How does a small protein grip a surface that is partly exposed strand edge and partly greasy helix? Backbone groups along a strand need hydrogen-bond partners, nonpolar side chains need cover, and the charges nearby must be accommodated. Our target, a sensory transduction regulator from Betaproteobacteria, poses this problem to a 79-residue minibinder. All structures are modelled, and every verdict on binding is a prediction drawn from them, not a measurement.

Target sequence: MNDLSLIQAMSTARLQELLQDMGYRVTHSEQNGQAQLLSAAQGIGFSVRPGNQAPAVGEFVDYTFACVLRVQGELPDTLVGRWNGSKRFARLSTQGDFLVMEMDVVVAGGVSGNHVRAMIELWDRLLQEFVLFLRQVAMMQADAAKADSDPEAAIAATPAEAAAAGTAA

Starting binder: MYPYPQYLYLKEGIIIFEFETEDGPVYHLSLPKLGETFEIDEEEFEELLEVLEESEDAEVQEMYELLKEIYKEMKERRQ

Predicted starting complex, target first:
């Protein structure tokens, strides 16, 4: 594959083809009159929406990748600050009941096709880090809750029996 | 495929992502100290609860109560 030519603008159809070439299942969707791509990685869904229009109709000079989760219950107040203070490339925010992670990909000014692929691979890795980050936050909450309610509690047997039964299914 | 919407439940070491599919809800569970995510449907979730309920292990019973509480919230949201 020769990616020496510069990409200065990209249609959603071309971006969909690129994602599919990289092995992602992609659904084209339209919401509020605006097209977007829907996909998944790392066991979680994400979207890709076009940003600023290029002179050619149907082409755009930037895109935003987003993972949007509707939160049920409460999140720690420090969660967003911890991510933004320790992670690069993707921002995290709360928007009403939603927890939103976003990364912008800009092609304005010209980039290689390999650059776009590298940004998609980066996004995939950021999704993995996000899932692990949420798991770490949950574990810290569990440890704090046990310390507050029963600081003498020893670590009991793991739920290995329940996990074994679950894998039998 | 990206089920819309997707939900996050995060409580005391348990993480569950819930997705709606053409065949009903699908759940991705992370249970304390297991380190892996399990993908189960609604029937399998209920079977998991039944298995956990029968355990005499105190930590398993605590996890059961948390999962039961979360599952109740899921069912109420879906009404």
């Amino acid at each position: 594959m020769n990616d020496l030519s510069l990409i200065q603008a990209m249609s959603t159809a071309r971006l969909q083809e690129l994602l599919q070439d990289m092995g992602y299942r992609v659904t084209h969707s339209e919401q509020n009159g605006q097209a977007q791509l829907l996909s998944a990685a790392q066991g979680i869904g994400f979207s890709v929406r076009p940003g600023n229009q290029a002179p050619a109709v149907g082409e755009f000079v930037d895109y935003t990748f987003a993972c949007v989760l509707r939160v049920q219950g409460e999140l720690p107040d420090t969660l967003v600050g911890r991510w933004n203070g320790s992670k690069r490339f993707a921002r995290l925010s709360t928007q009403g009941d939603f927890l939103v992670m976003e990364m912008d990909v800009v092609v304005a000014g010209g980039v290689s096709g390999n650059h776009v692929r590298a940004m998609i691979e980066l996004w995939d890795r950021l999704l993995q880090e996000f899932v692990l980050f949420l798991r770490q936050v949950a574990m810290m909450q569990a440890d704090a809750a046990k310390a507050d309610s029963d600081p003498e509690a020893a670590i009991a047997a793991t739920p290995a029996e329940a996990a074994a039964a679950g894998t039998a299914a | 495929m990206y089920p819309y919407p997707q939900y996050l439940y995060l409580k005391e070491g348990i993480i569950i992502f819930e997705f709606e599919t053409e065949d009903g809800p699908v759940y991705h569970l992370s249970l304390p100290k297991l380190g892996e995510t399990f993908e189960i449907d609604e029937e399998e979730f209920e079977e998991l609860l039944e298995v956990l309920e029968e355990s005499e292990d105190a930590e398993v019973q605590e996890m059961y109560e948390l999962l039961k509480e979360i599952y109740k919230e899921m069912k109420e949201r879906r009404q």

In the starting model, the binder's first strand pairs through Gln6 and Leu8 with the target's backbone at Arg70 and Gln72. Its second strand faces target Ile44 and the helix bearing Val131, Leu134, Arg135 and Ala138. Each variant is compared with the parent sequence, the best design so far.

Problem. What does p.Met1Asn do at the binder's amino terminus?

Solution. Predicted binding is essentially unchanged. Methionine only grazes target Arg25 and Ala40, and asparagine only grazes Gln31. Binder Tyr2 gains contact with target Val68 and Phe98, without evident benefit. The parent sequence stays.

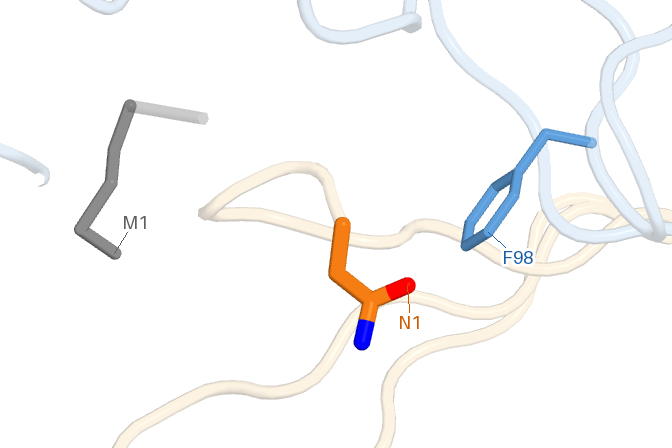
p.Met1Asn near target Phe98, with the old binder laid onto the new pose, the old side chain gray, the new one orange and the target blue. Here and below, any dashes link polar atoms that lie close in one sampled model; the description keeps to bonds found in a majority of the models.

Problem. How does p.Met1Phe + p.Leu8Met fare, altering the terminus and the first strand together?

Solution. It scores level with the parent sequence and is not kept. Phe1 finds no steady partner. Met8 preserves leucine's backbone pairing and its packing against target Leu69 and Leu134, and adds Val71, while binder Phe17 loses target Val131. A flexible nonpolar chain seems acceptable at position 8.

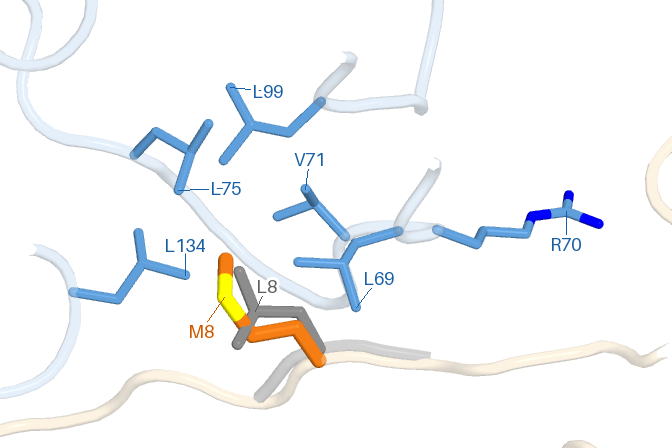
p.Leu8Met among target Leu69, Arg70, Val71, Leu75, Leu99 and Leu134.

Problem. What follows from p.Tyr4Phe + p.Phe17Gln, in the opening loop and second strand?

Solution. The calculation strongly disfavors this variant and cannot place it with confidence. Tyr4 has no steady contact in the parent sequence, whereas Phe17 rests on target Ile44, Leu69, Val131 and Leu134. A polar amide in that oily patch is the likelier culprit, although the mutations are not separated.

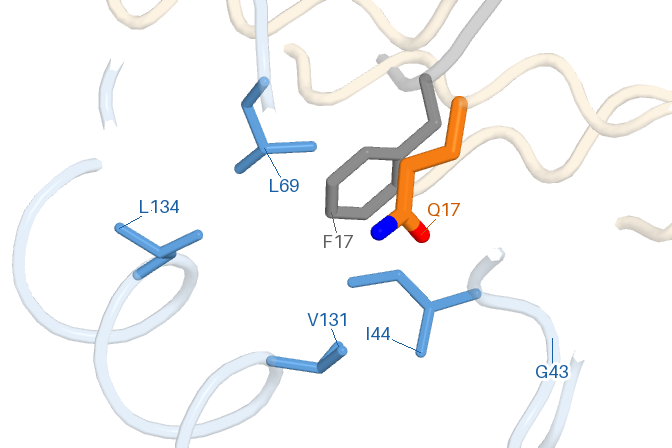
p.Phe17Gln beside target Gly43, Ile44, Leu69, Val131 and Leu134.

Problem. What happens when p.Leu10Val shortens a side chain on the first strand?

Solution. Predicted binding is weaker. Leucine packs against target Leu134 and Ala138. Valine gives up both, instead touching Leu75 and making a backbone hydrogen bond with Gln72. Reaching the helix appears to be worth more, so Leu10 stays.

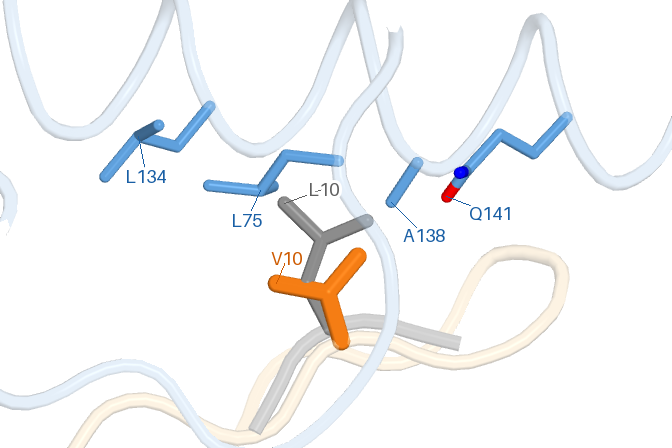
p.Leu10Val with target Leu75, Leu134, Ala138 and Gln141.

Problem. How does p.Phe17Met, which trades a ring for a nonpolar chain, compare?

Solution. It scores below the parent sequence. Methionine retains target Val131 but loses Ile44, Leu69 and Leu134, and the binder shifts its seat. Together with the glutamine variant, this suggests that the patch needs the breadth of a ring as well as a nonpolar surface.

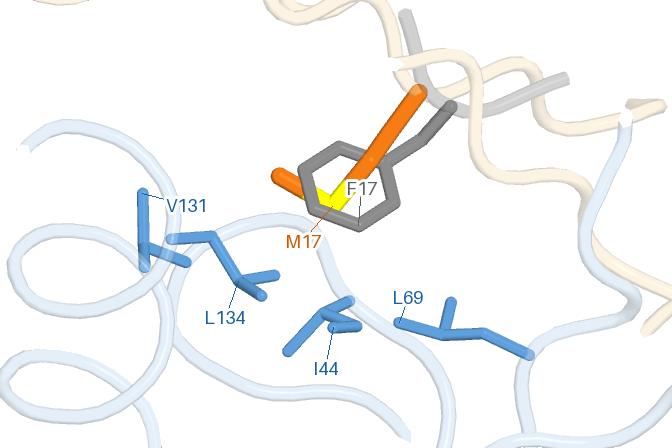
p.Phe17Met facing target Ile44, Leu69, Val131 and Leu134.

Problem. What is the effect of p.Lys11Arg, a swap of positive side chains at the end of the first strand?

Solution. Predicted binding is stronger. Lysine has no steady partner, but arginine hydrogen-bonds to the backbone of target Gln72, plausibly helped by its longer reach and multiple donors. Elsewhere, binder Leu10 gains target Leu75, Ser30 packs against target Arg135, and Glu59 forms a salt bridge with target Lys146. This variant becomes the parent sequence.

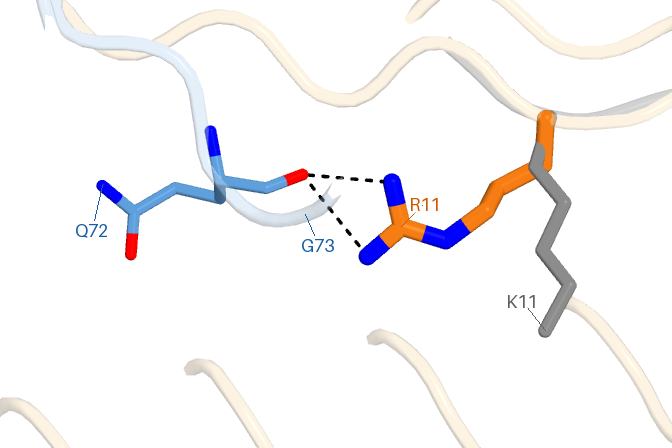
p.Lys11Arg next to target Gln72 and Gly73.

Problem. What does p.Phe19Met do farther along the second strand?

Solution. The variant is predicted to bind more weakly. Methionine keeps phenylalanine's contact with target Ile44 and adds Gly43, yet binder His28 loses its hydrogen bond to the Gly43 backbone, and Leu10 loses target Leu75. The rigid ring may help hold its neighbours in place.

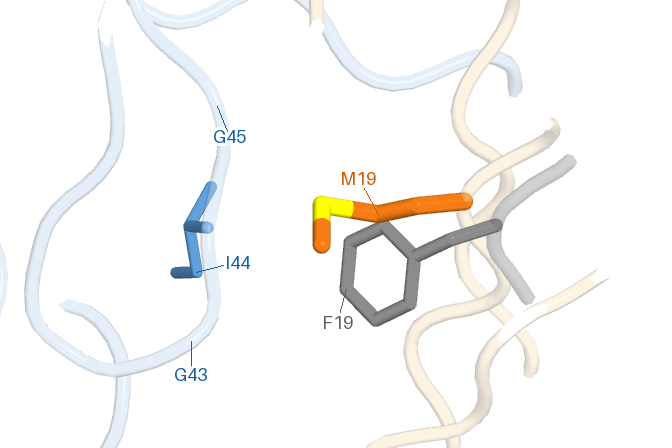
p.Phe19Met with target Gly43, Ile44 and Gly45.

Problem. How does p.Phe19Ile + p.Lys33Glu fare, pairing a branched side chain with a charge reversal in a loop?

Solution. It is disfavored by the calculation. Ile19 loses target Ile44 and merely brushes Gly43. Glu33 removes the like-charge encounter between Lys33 and target Lys146 but finds no steady partner. Loss of the ring would fit the methionine result, though a cost from Glu33 cannot be excluded.

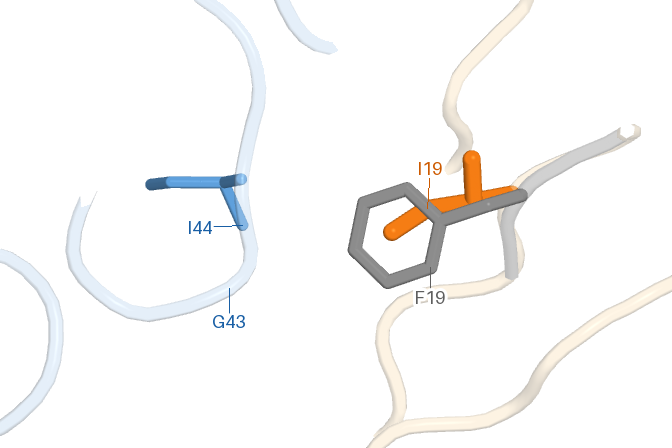
p.Phe19Ile beside target Gly43 and Ile44.

Problem. What comes of p.Glu39Phe, on the binder's fourth strand?

Solution. This variant scores above the parent sequence and replaces it. Glutamate has no steady contact, while phenylalanine lies against target Gly43, whose lack of a side chain can let a ring approach the backbone. Binder Glu12, Pro32 and Lys33 also gain packing with target Gln141, Arg135 and Met139, respectively, although Leu10 loses Ala138. The benefit may therefore be spread across the interface.

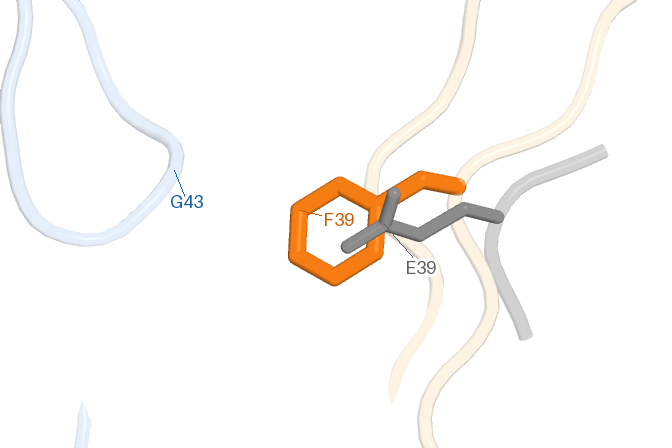
p.Glu39Phe near target Gly43.

Problem. What does p.His28Arg change on the third strand?

Solution. Predicted binding is weaker, and His28 stays. Histidine both packs against target Gly43 and hydrogen-bonds to its backbone. Arginine bonds to the Gln42 backbone instead, without that packing, and binder Lys33 loses target Met139. The compact ring probably fits this loop better.

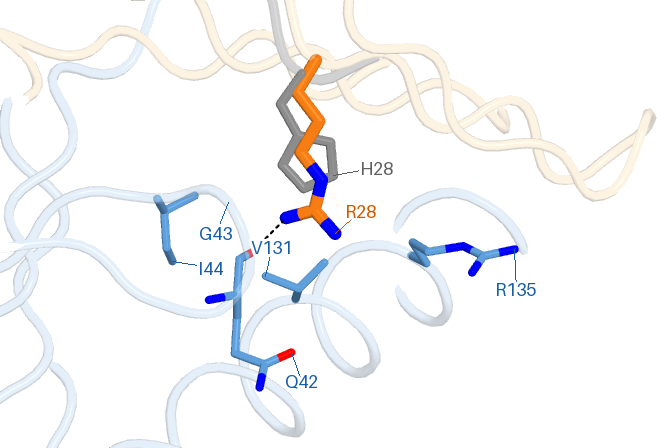
p.His28Arg among target Gln42, Gly43, Ile44, Val131 and Arg135.

Problem. On the same strand, how does p.Ser30Leu compare?

Solution. The calculation finds little difference, so the parent sequence stands. Serine packs against and hydrogen-bonds to target Arg135, whereas leucine only skims Val131 and Arg135. Binder Leu10 meanwhile exchanges target Val137 for Ala138. The serine hydrogen bond appears dispensable.

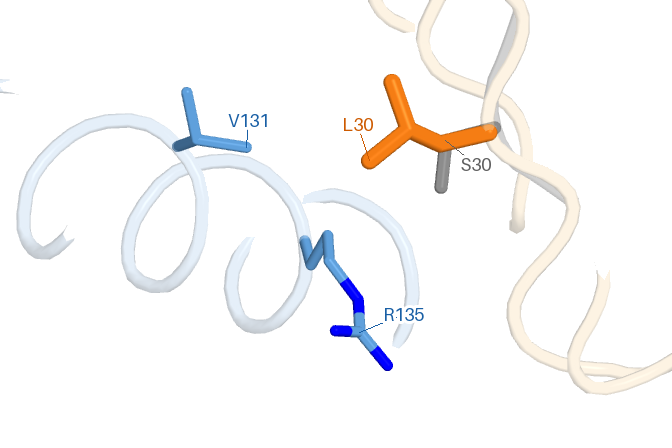
p.Ser30Leu with target Val131 and Arg135.

Problem. What happens with p.Leu8Val + p.Arg11Ile, two beta-branched residues on the first strand?

Solution. Predicted binding is far weaker, with no reliable placement of the binder. In the parent sequence, Leu8 packs against target Leu69 and Leu134 while pairing with the target's strand, and Arg11 bonds to the Gln72 backbone. Valine may fall short where leucine and methionine reach, and isoleucine has no side-chain donor. Either or both could be responsible.

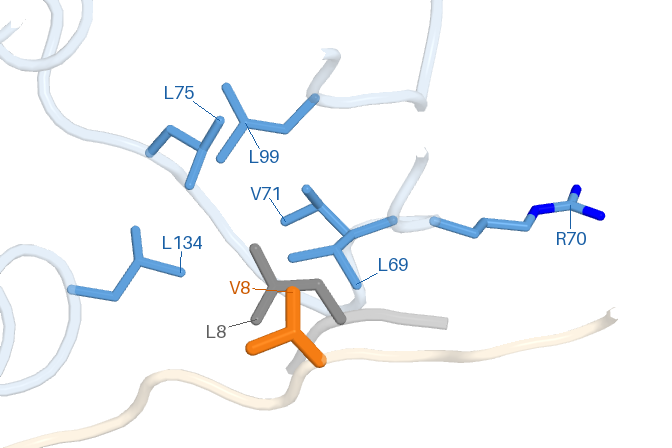
p.Leu8Val among target Leu69, Arg70, Val71, Leu75, Leu99 and Leu134.

Problem. How does p.Ile15Val + p.Pro32Glu fare opposite the target's helix?

Solution. It is favored by the calculation and becomes the parent sequence. Val15 keeps isoleucine's contacts with target Leu134 and Arg135 but loses Ala138. Glu32 preserves proline's packing against Arg135 and Met139 and adds a salt bridge to Arg135, while binder Ser30 loses its hydrogen bond there and Lys33 loses Met139. Farther away, binder Pro3 settles on target Leu38 and Gly45, and Tyr4 bonds to target Ser47. The charge pairing is an attractive explanation, but neither mutation is tested alone.

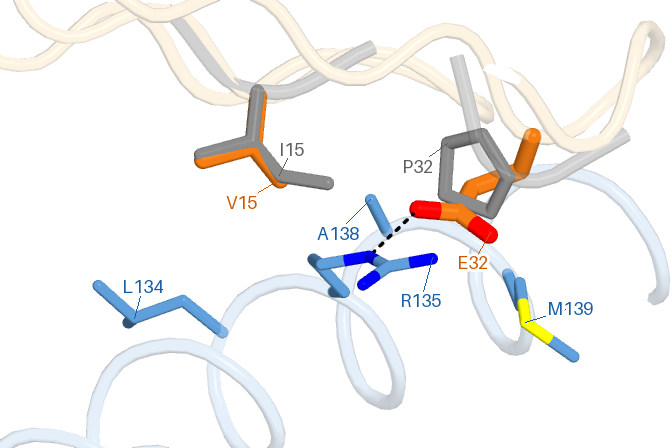
p.Ile15Val + p.Pro32Glu with target Leu134, Arg135, Ala138 and Met139.

Problem. What does p.Pro3Gly do to the opening loop?

Solution. The variant scores about the same and is not adopted. Glycine loses proline's packing against target Leu38 and Gly45, and binder Tyr4 lets go of target Ser47, while Tyr2 gains Ala40. This loop seems able to rearrange at little cost.

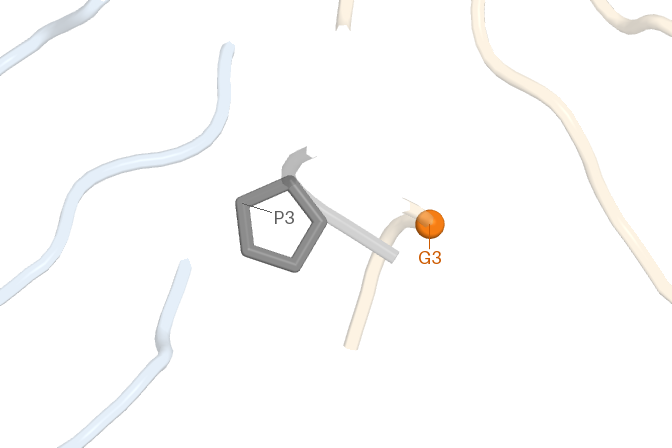
p.Pro3Gly, with the old binder laid onto the new pose and no target residue close enough to draw.

Problem. What is the effect of p.Ile14Val, at the start of the second strand?

Solution. Predicted binding hardly moves, and the parent sequence is retained. Either side chain only brushes target Ala138. Binder Pro3 again loses target Leu38 and Gly45, and Tyr4 its bond to Ser47, further suggesting that these contacts matter little.

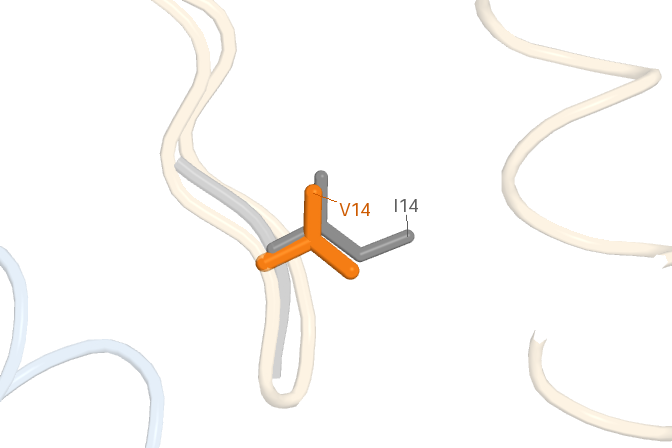
p.Ile14Val, with no target residue close enough to draw.

The best design overall carries p.Lys11Arg + p.Ile15Val + p.Pro32Glu + p.Glu39Phe. It is predicted to bind far more tightly than the starting binder, with a confidently modelled interface.

Final binder: MYPYPQYLYLREGIVIFEFETEDGPVYHLSLEKLGETFFIDEEEFEELLEVLEESEDAEVQEMYELLKEIYKEMKERRQ

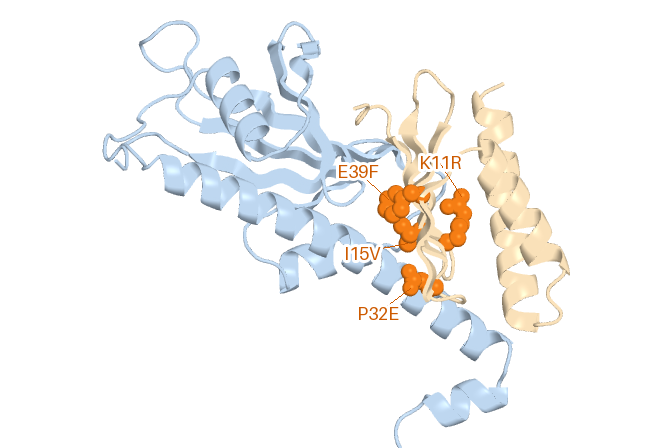
The final complex, with the target pale blue, the binder pale orange and side chains that differ from the start as orange spheres.

What, then, does this target want? The predictions favor a binder strand paired with target Arg70 and Gln72, supporting a nonpolar core over Ile44, Leu69, Val131 and Leu134. On the binder, that means leucine or methionine at position 8, leucine at 10, and phenylalanine at 17 and 19.

Around this core, they favor Arg11 donating to the target's Gln72 backbone and His28 fitting against Gly43. Phe39 is favored too, although its Gly43 contact does not persist in the final model. Glu32, favored together with Val15, complements target Arg135, as Glu59 does Lys146. Binder positions 1, 3, 14 and 30 look tolerant of the substitutions tried.

The predictions argue against shortening the core leucines, replacing the rings at 17, 19 or 28, or putting a polar group into the oily patch, with less certainty where mutations come in pairs.